User: The target is an AbrB/MazE/SpoVT family DNA-binding domain-containing protein from Planctomycetales.

Target sequence: MKFVEMTGRSLFTIVSDDEISSADLAAAGVTDETVVRVNQHGDIEIRRPQGWDVIGGLLGNYEERIRRETGNHWA

Starting minibinder: GPPPLIIRIDKPEFVLIPINIDSPAIARVTKKDDSAQAKIVVVYADPSKEPTVAYLKPDDEIKEADLDVEKGDIVRVTAKGKVEIIIIPLN

Computed backbone of the complex, before any changes:
Amino acid sequence: MKFVEMTGRSLFTIVSDDEISSADLAAAGVTDETVVRVNQHGDIEIRRPQGWDVIGGLLGNYEERIRRETGNHWA
Amino acid sequence: GPPPLIIRIDKPEFVLIPINIDSPAIARVTKKDDSAQAKIVVVYADPSKEPTVAYLKPDDEIKEADLDVEKGDIVRVTAKGKVEIIIIPLN
């Protein structure tokens, strides 16, 4: 499975209130500097000591939002 | 068999449902209003099976998705609006 890595700062710009609130992201441990990744199905994962943990998901046209914000795509 | 598991969502929500039923089951995700939307990902216990992804669009005629699941599978649902998730044993 392919992934696009980004910081929490980028993720906060990509997500909408309709997908996951900033409060829920913060409770999962996401700060501006936190490294996260998004898979091709729109699942949001955070790196924890035990591995990657799924904390939420994107809806709608998230591929375009990710490409615009990060310059990357799953190709 | 075991009773169905029912989860209802009325606002933006992410739900992770590990399947613990000893029989095959259906994960049924249903929109309860026209503006609701849901993305469903089934990750299989069998690592040779690619995940199944289904999407219930807002304002679309398709209101429901049925996904075959069994013990060890994980159902991930990202939803907004009124959505119902039912795990139905097939025994």
């Amino acid at each position: 499975m392919k992934f696009v890595e980004m910081t929490g700062r980028s993720l906060f710009t990509i997500v909408s209130d309709d997908e996951i609130s900033s409060a829920d992201l913060a409770a999962a441990g996401v700060t501006d500097e936190t490294v996260v990744r998004v898979n091709q199905h729109g699942d949001i994962e955070i790196r924890r000591p035990q591995g990657w943990d799924v904390i939420g998901g994107l809806l709608g046209n998230y591929e375009e939002r990710i490409r615009r914000e990060t310059g990357n795509h799953w190709a | 068999g075991p009773p169905p598991l029912i989860i209802r969502i009325d606002k933006p929500e992410f739900v992770l449902i590990p399947i613990n039923i000893d029989s095959p089951a259906i994960a049924r995700v249903t929109k309860k209003d026209d503006s609701a939307q849901a993305k469903i990902v089934v990750v299989y216990a069998d690592p040779s099976k690619e995940p199944t992804v289904a999407y219930l669009k807002p304002d679309d005629e398709i209101k429901e998705a049925d996904l075959d699941v069994e013990k060890g599978d994980i159902v991930r649902v990202t939803a907004k609006g009124k959505v119902e998730i039912i795990i139905i044993p097939l025994n």

The structures and binding effects discussed here are computed, not measured.

Does the binder with K39V and P51V bind more tightly than the starting design, our first reference?

Expert: K39, on strand 4, and P51, in a loop, have no assignable contacts, since the starting binder cannot be placed reliably on the target. With these edits, predicted binding is weaker. The placement stays uncertain, so contacts cannot explain why.

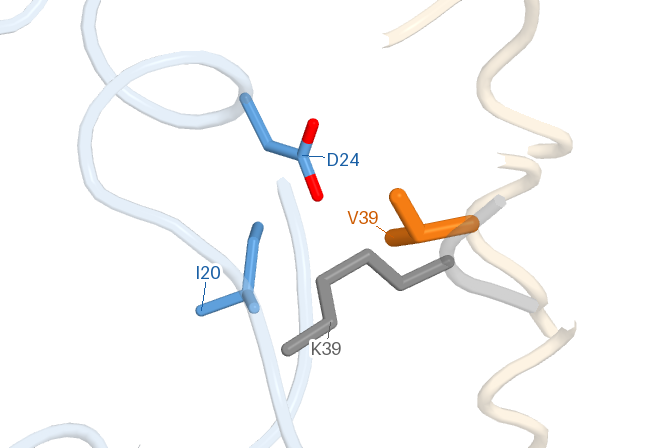
Binder K39V near target I20 and D24, with the old binder laid onto the new pose, the old side chain gray, the new one orange and target residues blue. Each close-up shows one of several predicted models, with close polar atoms joined by dashes; the text counts only contacts that most of the models share.

User: R76, on binder strand 7, likewise has no reliable contacts. Is R76A worth synthesizing for tighter binding?

Expert: No, it is predicted to bind worse. This candidate also lacks a dependable pose, leaving the cause unclear. The start remains the reference.

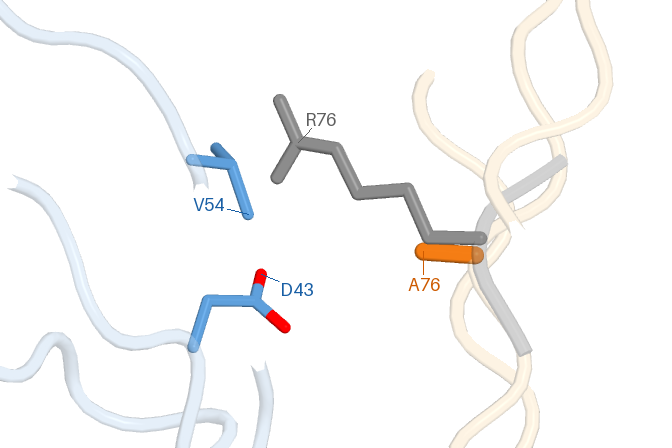
Binder R76A near target D43 and V54.

User: Do V41L on strand 4 and A45K in a loop, neither site having defined contacts, tend to improve or spoil binding?

Expert: Together they improve predicted binding and become the reference. A credible pose appears, with binder L41 against target H41 and binder K45 making no consistent contact. Neither edit can be credited alone.

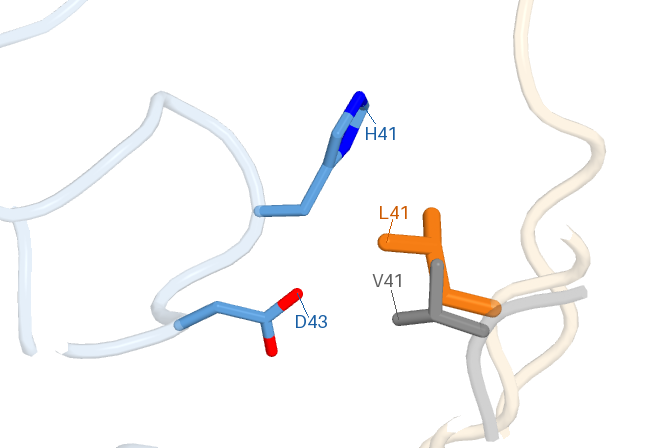
Binder V41L near target H41 and D43.

User: Binder F14, on strand 2, lies against target V54, I55 and G56, while binder L41 meets target H41. Do F14L and L41M give the target a stronger partner?

Expert: No, a far weaker one is predicted, with no trustworthy pose. Losing the broad aromatic ring may be responsible, though methionine could contribute. The reference stands.

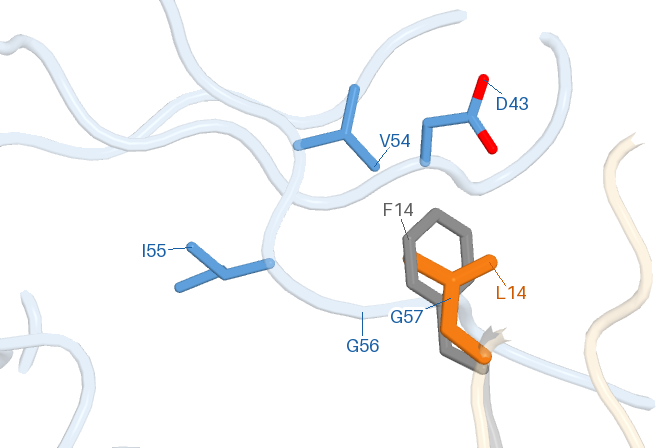
Binder F14L near target V54, I55 and G56.

User: Binder R76 forms a salt bridge with target D43 and touches target V54, and binder L41 rests on target H41. Which way do L41V and R76H shift affinity?

Expert: Neither way; predicted affinity is about unchanged, so the reference stays. Binder V41 still meets target H41, and binder H76 hydrogen-bonds to target D43 while touching both it and V54. Binder F14 and P51 gain contacts with target G57 and H41, respectively. Apparently neither the leucine nor the salt bridge is indispensable.

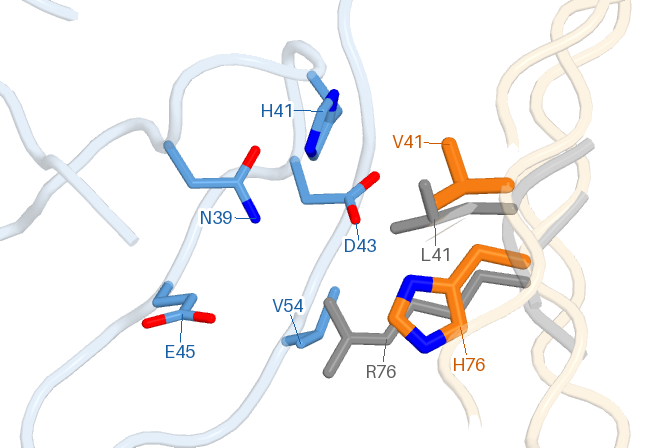
Binder R76H and L41V near target H41, D43 and V54.

User: Binder V53, on strand 5, also sits against target H41. Would binding suffer with V53Q?

Expert: No, it is expected to hold steady. Glutamine keeps that contact and adds a hydrogen bond to the histidine, perhaps just repaying the cost of confining a flexible polar side chain. The edit is not kept.

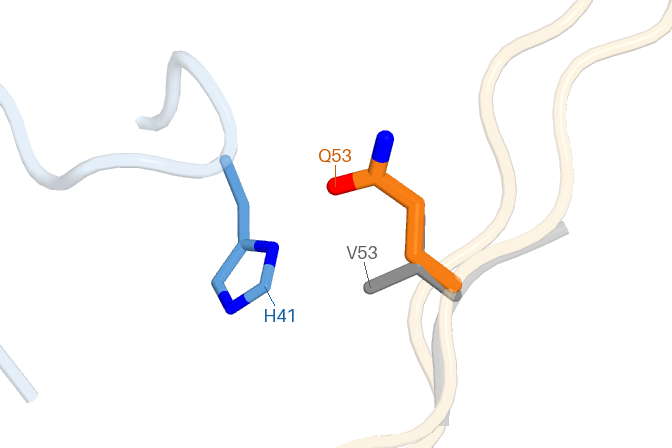
Binder V53Q beside target H41.

User: R76T replaces the arginine that pairs with target D43 and touches V54. Does this candidate bind more tightly than the reference?

Expert: Yes, it is predicted to, and it becomes the reference. Binder T76 hydrogen-bonds to target D43. Binder F14, L16 and L41 gain contacts with target G57, V54 and D43, respectively. A compact polar residue may let the surfaces settle closer than arginine or histidine does, while offering a hydrogen bond that alanine cannot.

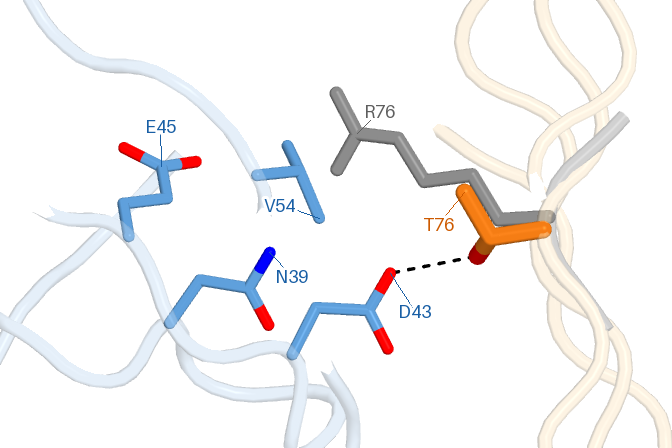
Binder R76T near target D43 and V54.

User: Binder F14 covers target V54 through G57, and binder L16 and P51 touch target V54 and M1, respectively. Binder K39 salt-bridges to target D43 and hydrogen-bonds to the target backbone at H41, G42 and L58. Is a candidate with F14V, L16F, K39R and P51L worth making?

Expert: No, it is predicted to bind far worse and is dropped. It has no reliable pose. Valine may cover too little surface, and arginine may not fit lysine's network, but the four edits cannot be separated.

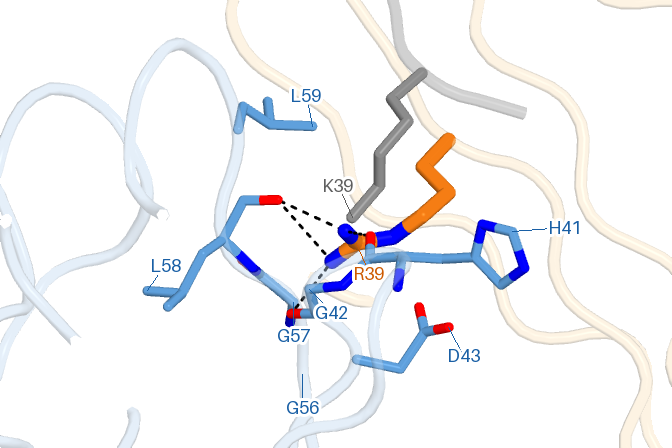
Binder K39R near target H41, G42, D43 and L58.

User: Do F14V, A38G, L41F and K80Q improve or spoil binding? In that order, the old residues cover target V54 through G57, graze L59, rest on H41 and D43, and salt-bridge to D18.

Expert: They spoil predicted binding badly, and the reference holds. The pose becomes uncertain. Losing the binder's F14 ring or K80 charge could matter, as could crowding at position 41 or a strand loosened by glycine.

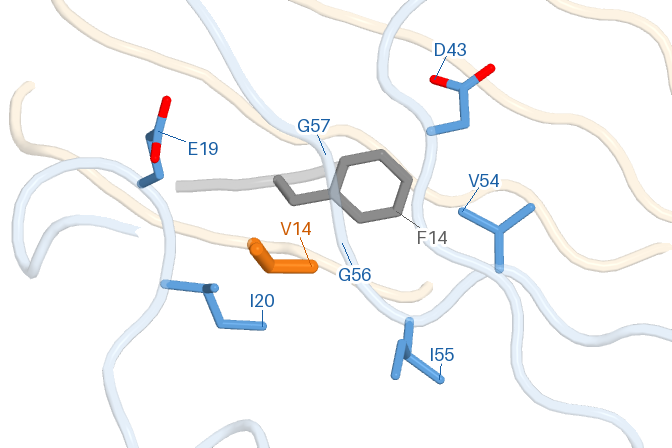
Binder F14V near target V54 through G57.

User: Binder L16, on strand 2, leans on target V54. Would L16K make a stronger partner?

Expert: Yes, a stronger one in the prediction, and the new reference. Binder K16 still touches target V54, hydrogen-bonds to its backbone and forms a salt bridge with target D53. Binder T76 now reaches that valine too. Lysine's carbon chain probably stands in for leucine while its charged tip adds polar contacts.

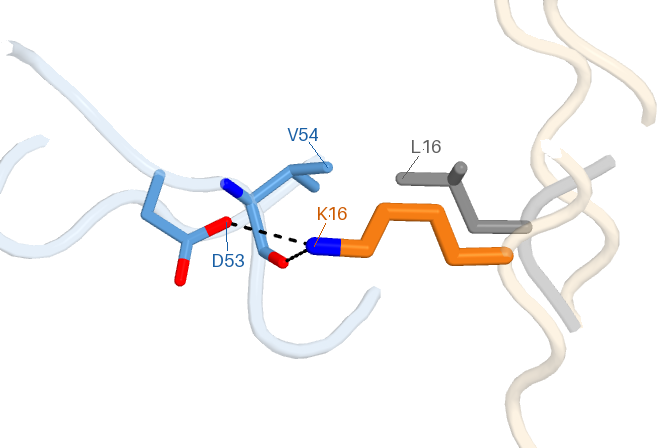
Binder L16K beside target D53 and V54.

User: Predict how T52E, D59G, D66E and I74L shift affinity. They sit on strand 5, a loop, strand 6 and strand 7, and none of the old residues consistently touches the target.

Expert: Upward; computed affinity rises, and all four enter the reference. Binder L74 only brushes target V54 and the others make no lasting contact, so the contacts do not explain the gain.

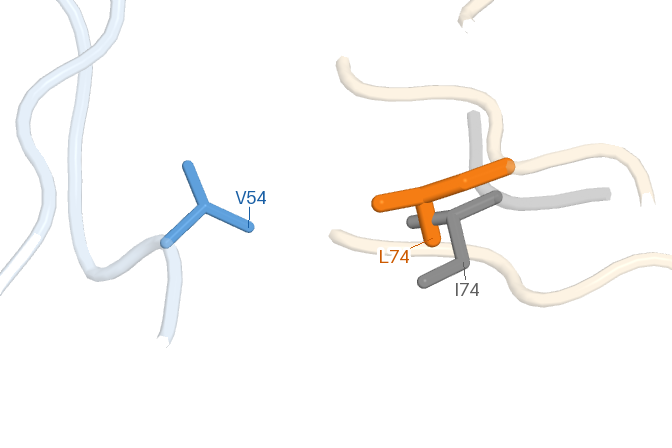
Binder I74L near target V54.

User: Binder K16 engages target D53 and V54, and binder L41 meets target H41 and D43. Would binding suffer with K16L and L41F?

Expert: Yes, predicted binding suffers greatly, and neither edit is kept. No dependable pose remains. Leucine gives up the polar contacts that lysine brought, and phenylalanine may be too bulky at binder position 41.

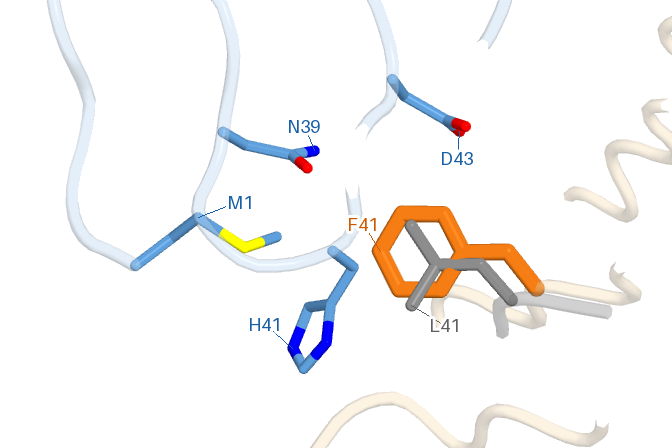
Binder L41F near target N39, H41 and D43.

User: Does a candidate with S23A, K31R, P51A and D68N bind more tightly? Binder P51 touches target M1, while the other sites, in a loop and on strands 3 and 6, have no stable contact.

Expert: Yes, modelled binding is tighter, making this the reference. Binder A51 only skims target M1 and H41, and the rest still have no steady partner. The contacts offer no clear reason.

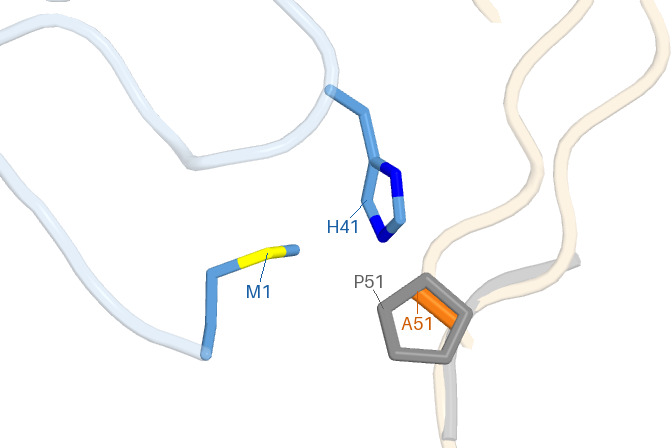
Binder P51A near target M1 and H41.

User: Are P12K, F14L, K16F and L74Y worth synthesizing together? Binder P12, in a loop, touches target D18. Binder F14 covers target V54 through G57, binder K16 holds target D53 and V54, and binder L74 grazes that valine.

Expert: No, far worse binding is expected, so the reference is unchanged. The candidate cannot be placed with confidence. Removing both the F14 ring and the K16 charge from the binder is a plausible cause, though neither is isolated here.

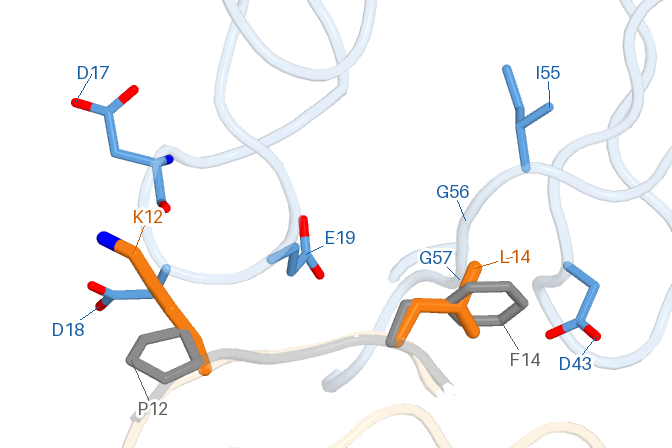
Binder F14L and P12K near target D18, I55 and G56, with the candidate laid onto the earlier design's pose.

User: Binder V43, on strand 4, just reaches target M1, and binder I86, on strand 8, has no regular contact. Do V43L and I86E help or harm binding?

Expert: They are predicted to harm it and are set aside. Binder L43 lightly touches target M1 and V54, binder E86 finds no partner, and binder T76 loses its contact with target V54. The larger leucine might disturb nearby packing, although an effect of glutamate cannot be excluded.

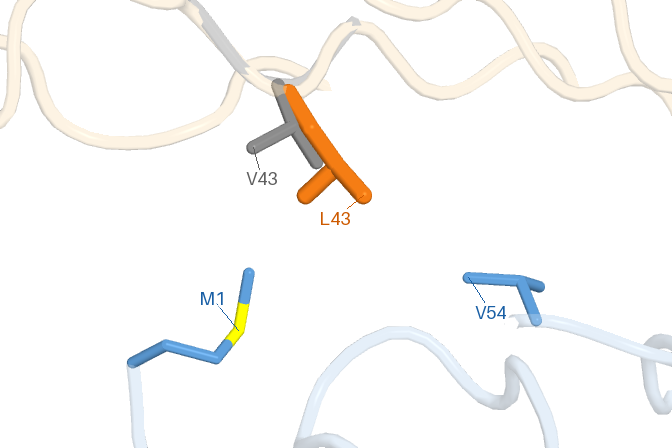
Binder V43L near target M1 and V54.

User: Would V53L, replacing the valine against target H41, give the target a stronger partner?

Expert: No, a weaker one is predicted, and valine stays. Leucine hardly contacts target H41. Binder K39 loses its packing against that histidine and its hydrogen bond to target G42, and binder Q37 loses target L59. Contacts gained with target E19, L59 and M1 apparently do not compensate. Leucine may fit less neatly than valine, without glutamine's offsetting hydrogen bond.

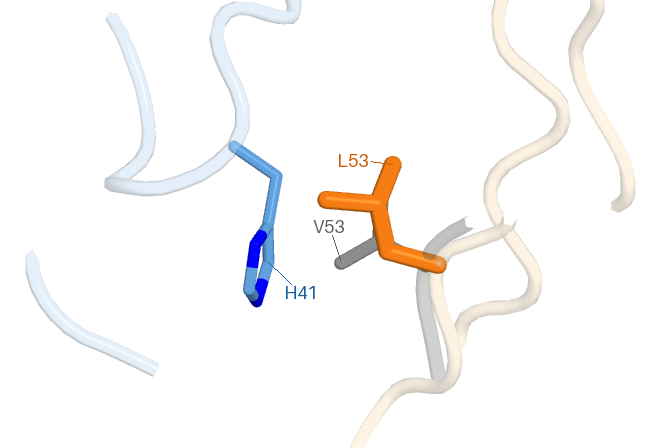
Binder V53L beside target H41.

User: Which way do P12Y, F14Y, Y55M and L74F move affinity? In order, the old residues touch target D18, cover V54 through G57, hydrogen-bond to Y62 and brush V54.

Expert: Sharply downward in the prediction, so the reference remains. Binder Y12 meets target E19 and I20 and hydrogen-bonds to the target's G57 backbone, while binder Y14 covers only target V54 through G56. Binder M55 and F74 make no steady contact, and binder K16, Q37 and K39 lose their packing on target V54, L59 and H41, respectively. Despite new contacts with target L59 and G60, the interface seems to shift into a poorer fit.

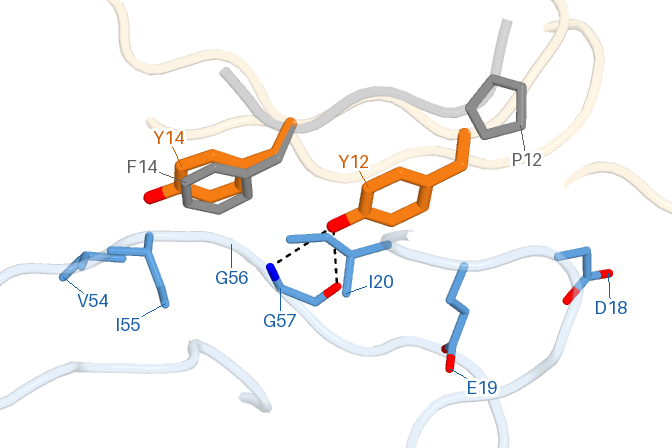
Binder F14Y and P12Y near target D18 through I20 and V54 through G57.

User: Which design is best overall, and what does this target want from a binder?

Expert: The best is the current reference, predicted to bind far better than the start. It carries L16K, S23A, K31R, V41L, A45K, P51A, T52E, D59G, D66E, D68N, I74L and R76T.

Its sequence: GPPPLIIRIDKPEFVKIPINIDAPAIARVTRKDDSAQAKILVVYKDPSKEAEVAYLKPGDEIKEAELNVEKGDLVTVTAKGKVEIIIIPLN

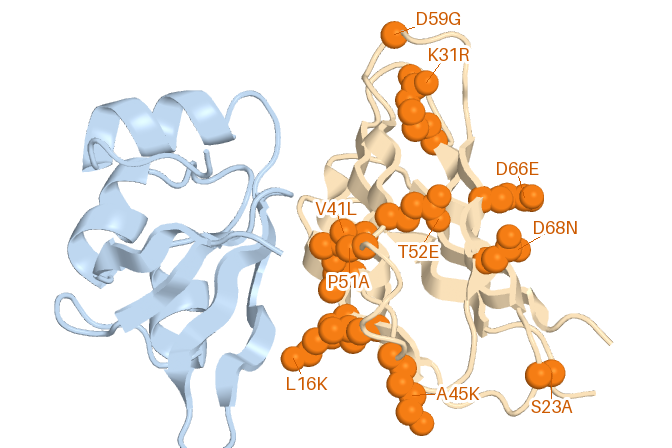
The whole final complex, with the target pale blue, the binder pale orange and side chains that differ from the start as orange spheres.

The predictions favor polar partners for the target's aspartates: binder K16 for D53, K39 and a compact T76 for D43, and K80 for D18. Binder K16 and K39 also hydrogen-bond to the target backbone. K16 and T76 have the clearest support, each coming from a single edit.

They also favor closely fitted packing, with binder F14 across target V54 through G57, and modest side chains, L41 and V53, against target H41. Binder Q37, T78 and K80 surround target L59, binder P12 rests on target D18, and binder Y55 hydrogen-bonds to target Y62.

The predictions argue against alanine at binder position 76 and leucine at 53. Every candidate that replaces binder F14, or puts phenylalanine or methionine at 41, fares far worse, so those edits look best avoided, although each comes bundled with others.